The target was a DUF2969 domain-containing protein from Carnobacterium.

Target sequence: MSKGNKKIQVEVKETPNNREGFVELELYVNDEKIGQLQQEEGQTVTVKTNSGTESKVRTVDEGINKLIMDYNLYQM

Starting nanobody sequence: EVQLVESGGGVVQPGGSLRLSCAASGFYIIVYRMYWYRQAAGIERELIASISLEGKTKYVDSVKGRFTISRDNSENTMYLQMNSLRAEDTGLYYCAAKRLLRIYRPGAAPDYWGQGTLVTVSS

Backbone model:
């Protein structure tokens, strides 16, 4: 959801580290990197924000939510 | 609850166009590889198009140049624009999604499937 009713552009980019059993994604909003996610098969998802905070969540979707929420608070 | 719902199917004349939609709920398509499959009567379901997390597309030869897959992550919806439709395009069209960790696993089938939308191309 955009600030001021404009639709924000959310994109992900895979990194060169992606392989069977391991994924790493960078999340972008309006062409700005806002953080990243990592997951090894069988493990929780690691979320790294631009503020340097690391946290664990159960799913990639929860990780996206956490990054977007952190981005929204940062942009206030 | 995870759900994929296709819409936009119908009856169209040869040479016509249709735009299919695949609305997702219960998950964010932005972190999935998304697919369109189709199934004609008496034939196994076939993959016809895919779109990566970054928007890179691939098509089978029979639809290349005529069909365009796209995604709108903010609407959590994928689309298939079908132009220059032919009788052989008739069939049930399914969207499907493959989880992030399974994208790099050889031979893995998509994790989530819609129920399909019927496309009939007839004069």
């Amino acid at each position: 959801m955009s600030k001021g009713n404009k639709k924000i552009q959310v994109e992900v980019k895979e990194t060169p580290n992606n392989r069977e059993g391991f994924v790493e994604l960078e999340l972008y909003v309006n062409d700005e990197k806002i953080g990243q996610l990592q997951q090894e098969e069988g493990q929780t998802v690691t979320v790294k924000t631009n503020s340097g905070t690391e946290s664990k969540v159960r799913t990639v979707d929860e990780g996206i939510n956490k990054l977007i929420m952190d981005y929204n608070l940062y942009q206030m | 609850e995870v759900q994929l719902v296709e819409s936009g199917g119908g009856v169209v004349q040869p040479g016509g166009s249709l735009r299919l939609s695949c609305a997702a709920s219960g998950f964010y398509i932005i972190v999935y590889r998304m697919y369109w499959y189709r199934q004609a009567a008496g034939i196994e379901r076939e993959l016809i198009a895919s779109i990566s997390l970054e928007g890179k597309t691939k098509y089978v030869d029979s639809v290349k140049g005529r069909f365009t897959i796209s995604r709108d992550n903010s609407e959590n919806t994928m689309y298939l624009q079908m132009n220059s439709l032919r009788a052989e395009d008739t069939g049930l069209y399914y969207c499907a999604a493959k989880r992030l960790l399974r994208i790099y696993r050889p031979g893995a089938a998509p994790d989530y499937w819609g129920q399909g939308t019927l496309v009939t191309v007839s004069s």

All structures and binding effects described here were predicted by computation rather than measured.

## Round 1: L100V/Y104E

Both mutations lay in the binder's CDR3. Leu100 had rested on target Val23, Leu25 and Val60, while Tyr104 had hydrogen-bonded to target Glu14 and Asn18 and touched Arg19, Glu20 and Val23. Predicted affinity fell sharply, and the starting design remained the baseline. No reliable binding mode emerged, possibly because valine had less reach or glutamate met repulsion from acidic neighbours.

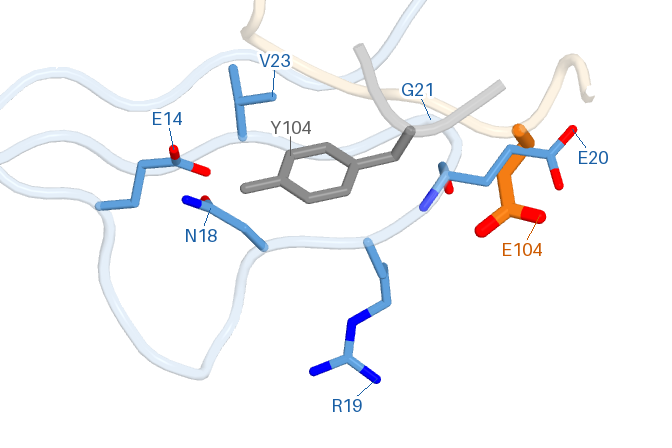
Y104E overlaid on the baseline pose, with the old side chain gray, the new one orange, and target residues including Glu14, Asn18 and Arg19 blue. In every panel, a dashed line is a polar contact in that particular model; the text follows the consensus of the predictions, so the two can differ.

## Round 2: Y28S/V31F

In CDR1, Tyr28 had lain against target Asp61, Ile64 and Asn65, hydrogen-bonding to Asn65 and, through its backbone, to Asp61. Binder Val31 had touched target Leu25, Val60 and Ile64. The variant was predicted to bind far more weakly and could not be placed reliably. Lost aromatic surface at 28 or crowding at 31 could have been responsible.

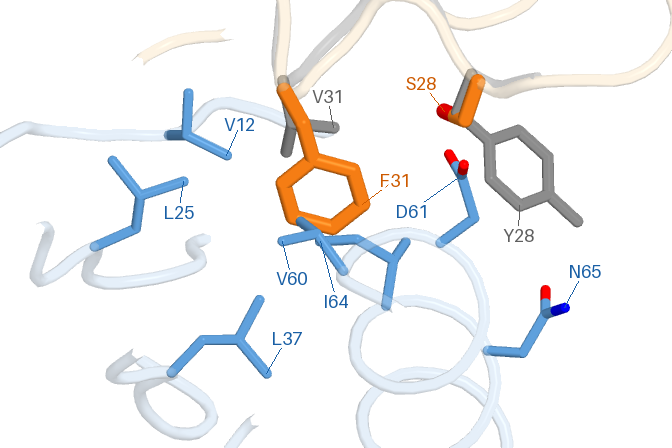
Y28S/V31F on the baseline pose, near target Leu25, Val60, Asp61, Ile64 and Asn65.

## Round 3: L100M

This mutation replaced only the binder leucine covering target Val23, Leu25 and Val60. It came out behind in the prediction. Methionine kept Val23 but traded the other two for target Glu14, probably leaving the hydrophobic patch less well covered.

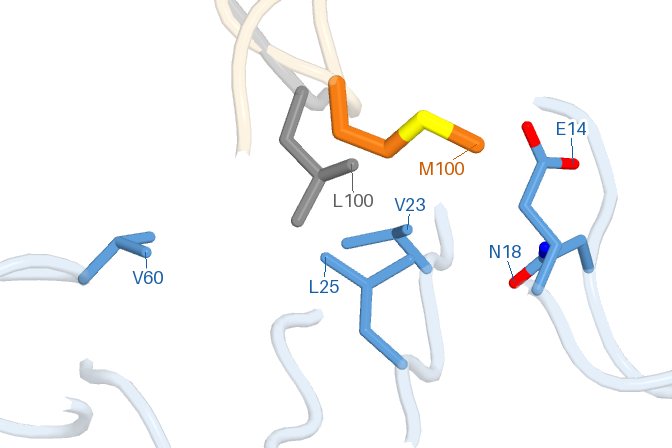
L100M beside target Glu14, Val23, Leu25 and Val60.

## Round 4: L53P/Y104N

Leu53 in CDR2 had contacted target Val12 and Leu25, and binder Tyr104 had bonded to target Glu14 and Asn18. Predicted affinity fell. The binding mode was uncertain, but proline may have distorted CDR2, or asparagine may have been too short to replace tyrosine.

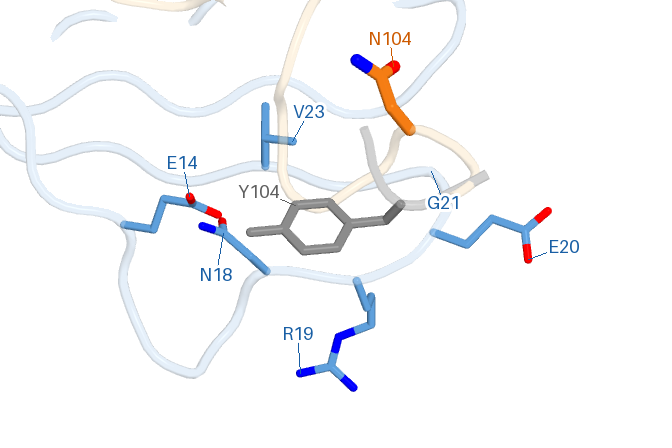
Y104N on the baseline pose, near target Glu14, Asn18 and Arg19.

## Round 5: Y28I/I30P

Binder Tyr28 had leaned on the target helix bearing Ile64, and binder Ile30 on the target strand from Val10 to Val12. The variant was expected to be a much weaker binder. No dependable complex was obtained, perhaps because the tyrosine's contacts were lost or proline strained CDR1.

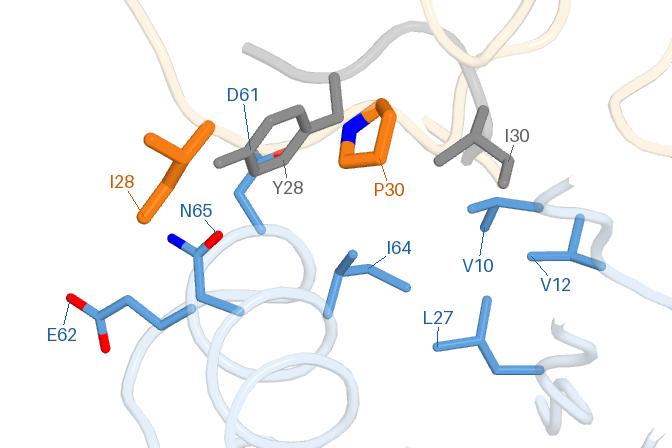
Y28I/I30P on the baseline pose, near target Val10, Val12, Asp61, Ile64 and Asn65.

## Round 6: L53Y

Tyrosine replaced the CDR2 leucine that had touched target Val12 and Leu25. Predicted affinity dropped steeply. The binder's placement was unresolved, but the ring was plausibly too bulky for this site.

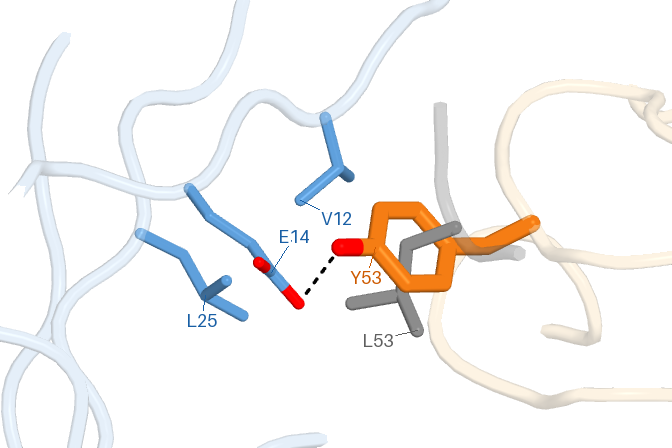
L53Y beside target Val12, Glu14 and Leu25.

## Round 7: Y28T/Y104N

Small polar residues replaced two binder tyrosines, one bonded to target Asn65 and the other to target Glu14 and Asn18. The variant was inferior by the score and lacked a trustworthy pose. Losing either ring could have reduced the buried surface.

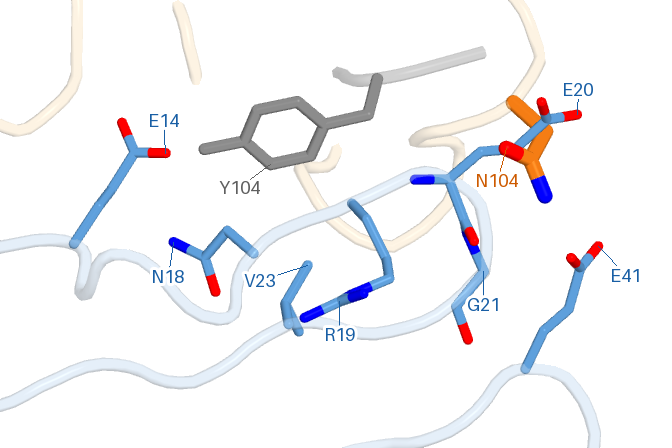
Y104N on the baseline pose, near target Glu14, Asn18, Val23 and Glu41.

## Round 8: Y32I/L53I

Tyr32 in CDR1 had only grazed target Asp61, whereas binder Leu53 had sat against target Val12 and Leu25. Predicted affinity was essentially unchanged, and the baseline stood. Ile32 made no lasting contact, Ile53 kept only Val12, and binder Ile30 exchanged target Glu11 for Ile64. Isoleucine apparently resembled leucine closely enough at 53.

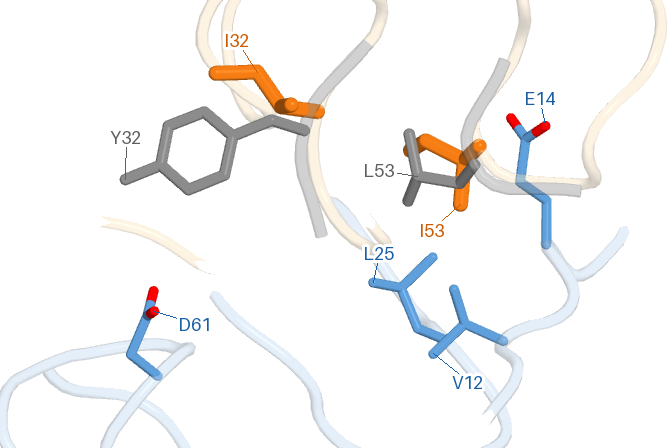
Y32I/L53I with target Val12, Glu14, Leu25 and Asp61.

## Round 9: I30S

Binder Ile30 had lain along target Val10, Glu11 and Val12. With serine there, the design came out far behind in the prediction. It had no well-defined pose, suggesting that this strand needed a sizeable nonpolar partner.

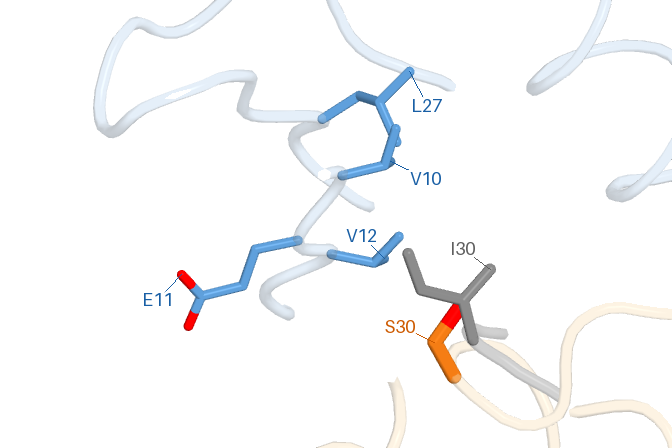
I30S beside target Val10, Glu11, Val12 and Leu27.

## Round 10: V31M/E54K

Binder Val31 had nestled against target Leu25, Val60 and Ile64. Glu54 in CDR2 had touched target Lys13 and bonded to the backbone of target Glu14, close to that residue's negative charge. Binding was predicted to be much weaker, with no reliable pose. Methionine may have crowded the patch, or the new lysine may have repelled Lys13.

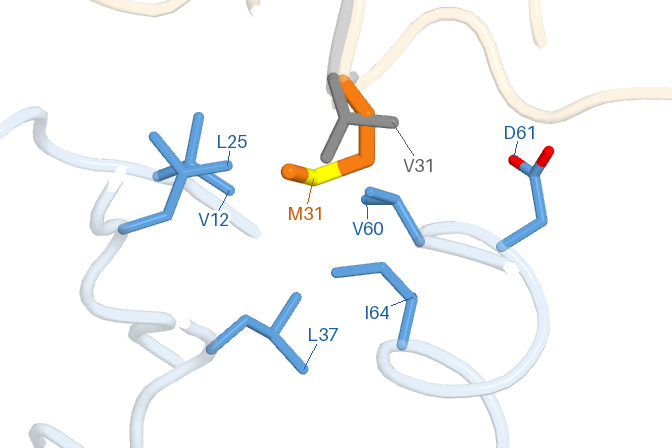
V31M on the baseline pose, near target Leu25, Val60 and Ile64.

## Round 11: Y32H

Histidine replaced the CDR1 tyrosine that had brushed target Asp61. Predicted affinity rose, and Y32H entered the baseline. His32 likewise only brushed Asp61, and binder Leu101 lost contact with target Gly21, so the contacts did not explain the gain.

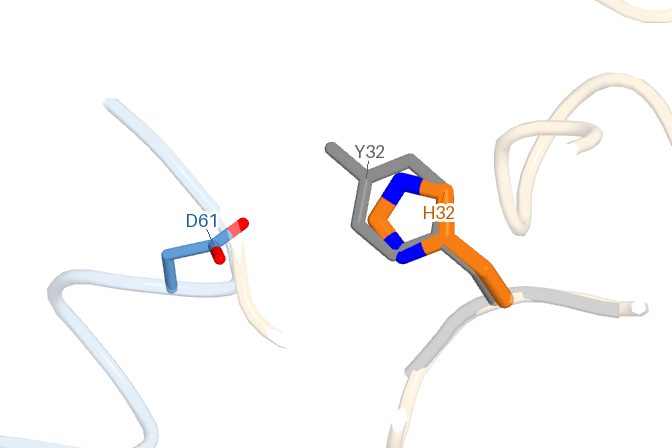
Y32H beside target Asp61.

## Round 12: I30L/L101F

Binder Ile30 had covered target Val10 to Val12, and Leu101 in CDR3 had touched target Phe22, Val23, Gln39 and Glu41. The variant was predicted to bind more tightly and became the baseline.

Leu30 kept the strand contacts and added target Ile64. Phe101 met target Val23, Leu25, Leu37, Gln38, Gln39, Val45 and Val60, while binder Leu100 shifted from Leu25 toward target Glu14. Binder Arg33 gained a salt bridge to Glu14, and the backbone of binder Arg102 bonded to Gln39, although Tyr28 in CDR1 lost its backbone bond. Broader hydrophobic coverage probably helped, but neither mutation was tested alone.

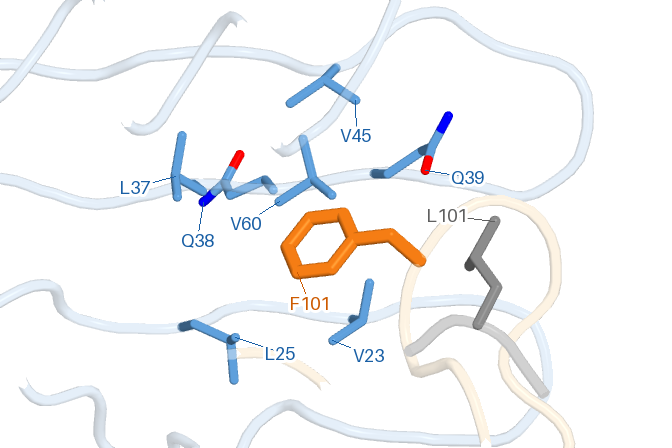
L101F among target Val23, Leu25, Leu37, Gln39, Val45 and Val60.

## Round 13: R105N/P106N

In CDR3, Arg105 had formed a salt bridge with target Glu41, and Pro106 had skimmed target Glu20. The variant was expected to be a weaker binder and was not kept. Asn105 scarcely reached Glu20, Asn106 made no steady contact, and binder Arg33 lost its salt bridge. New hydrogen bonds from the framework apparently could not offset lost charge pairing or a looser loop.

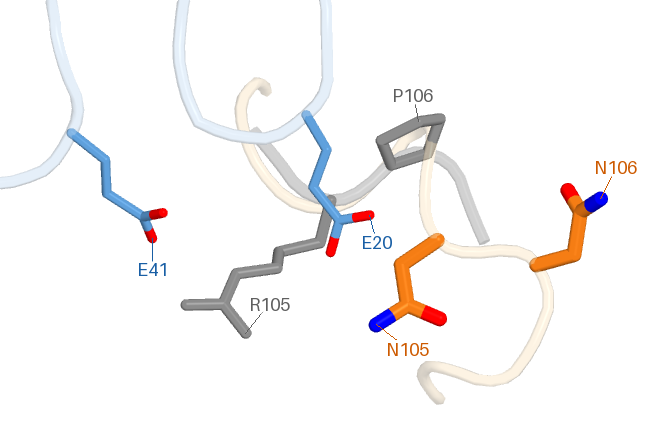
R105N/P106N near target Glu20 and Glu41.

## Round 14: F27R/V31I

In CDR1, Phe27 had made marginal contact with target Asp61, and Val31 had fitted against target Leu25, Val60 and Ile64. Predicted affinity fell far below the baseline, and no convincing complex formed. Isoleucine may have been too large, or Phe27 may have supported the loop's shape.

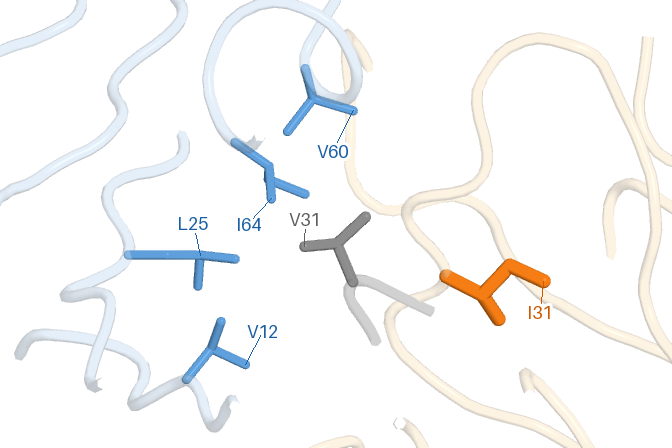
V31I on the baseline pose, near target Val12, Leu25, Val60 and Ile64.

## Round 15: L100I/Y104H

Binder Leu100 had touched target Glu14 and Val23. Binder Tyr104 had bonded to target Glu14 and, backbone to backbone, Gly21, while resting on Asn18, Arg19, Phe22 and Val23. The variant was markedly inferior by the score. Ile100 contacted target Val23 and Leu25, but His104 held no steady contact, and binder Arg33 lost its salt bridge. Loss of the tyrosine's network was a likely cause, though it was not isolated.

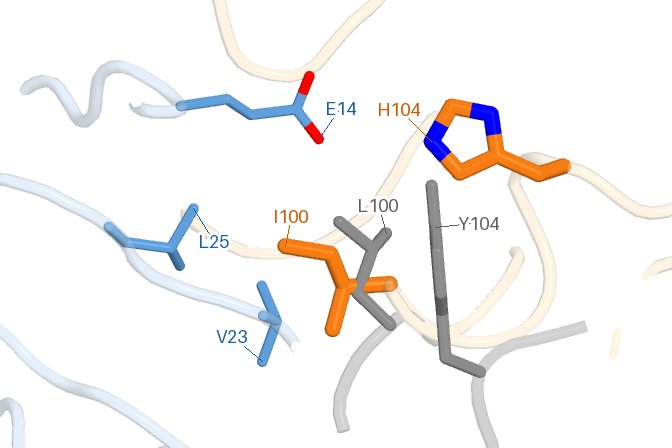
L100I/Y104H, with the baseline binder overlaid on the new pose, near target Glu14, Val23 and Leu25.

## Round 16: F101M/R105Y

Binder Phe101 had covered the patch around target Leu25, Leu37 and Val60, and binder Arg105 had paired with target Glu41. The variant came out ahead in the prediction, and both mutations were carried forward.

Met101 lay across target Gly21 to Val23 and Gln39 to Glu41. Tyr105 rested on target Glu20 and Gly21 and hydrogen-bonded to Glu41 and the Gly21 backbone. Binder Tyr28 regained its backbone bond, while binder Arg33 and Arg102 lost the interactions gained in round 12. Together, flexible methionine and a hydrogen-bonding ring may have fitted the target's loops better.

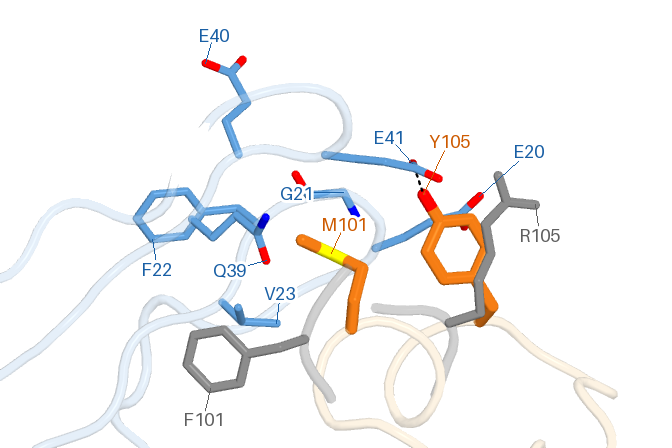
F101M/R105Y against target Glu20 to Val23 and Gln39 to Glu41.

## Round 17: Y104N/Y105L

Binder Tyr104 had bonded to target Glu14 and touched Asn18, Arg19 and Val23, while binder Tyr105 had engaged target Glu20, Gly21 and Glu41. The variant was predicted to bind much more weakly. Asn104 only grazed target Arg19 and Glu20, and Leu105 kept just Glu20. The combined loss of rings and hydrogen bonds probably accounted for the decline.

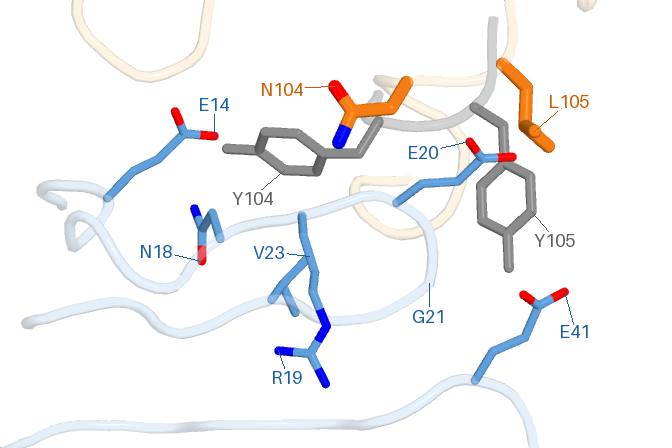
Y104N/Y105L near target Glu14, Arg19, Glu20, Gly21 and Glu41.

## Resulting design and target preferences

The best design came from round 16, carried I30L/Y32H/L101M/R105Y, and was predicted to bind far more tightly than the start.

Final sequence: EVQLVESGGGVVQPGGSLRLSCAASGFYILVHRMYWYRQAAGIERELIASISLEGKTKYVDSVKGRFTISRDNSENTMYLQMNSLRAEDTGLYYCAAKRLMRIYYPGAAPDYWGQGTLVTVSS

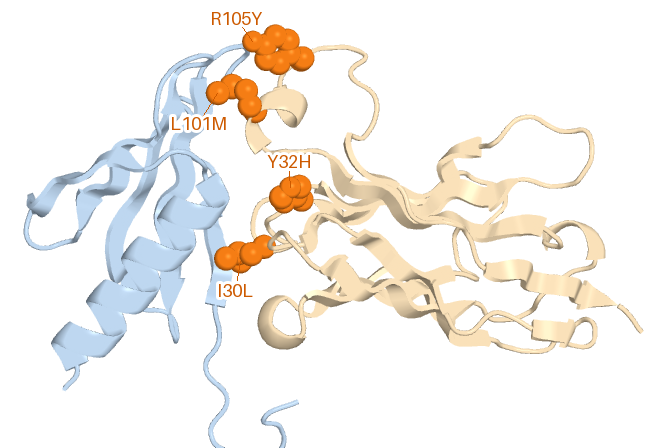
The final complex, with the target pale blue, the binder pale orange and the side chains changed from the start as orange spheres.

The predictions favored an aliphatic core of binder Leu30, Val31, Leu53 and Leu100 over target Val10, Val12, Val23, Leu25, Val60 and Ile64. Around it, they favored tyrosines that both packed and hydrogen-bonded: Tyr28 on the target helix, and Tyr104 and Tyr105 along the target's Asn18 to Gly21 loop. Tyr105 was favored jointly with Met101, and His32 for no evident structural reason. Binder Glu54 and Asp72 supplied polar links to the target's Glu14 backbone and Lys7, respectively.

Single mutations argued against serine at binder position 30, tyrosine at 53 and methionine at 100. Less directly, paired mutations suggested that predicted affinity was best preserved by not enlarging Val31, not placing proline at 30 or 53, and not replacing Tyr28 or Tyr104.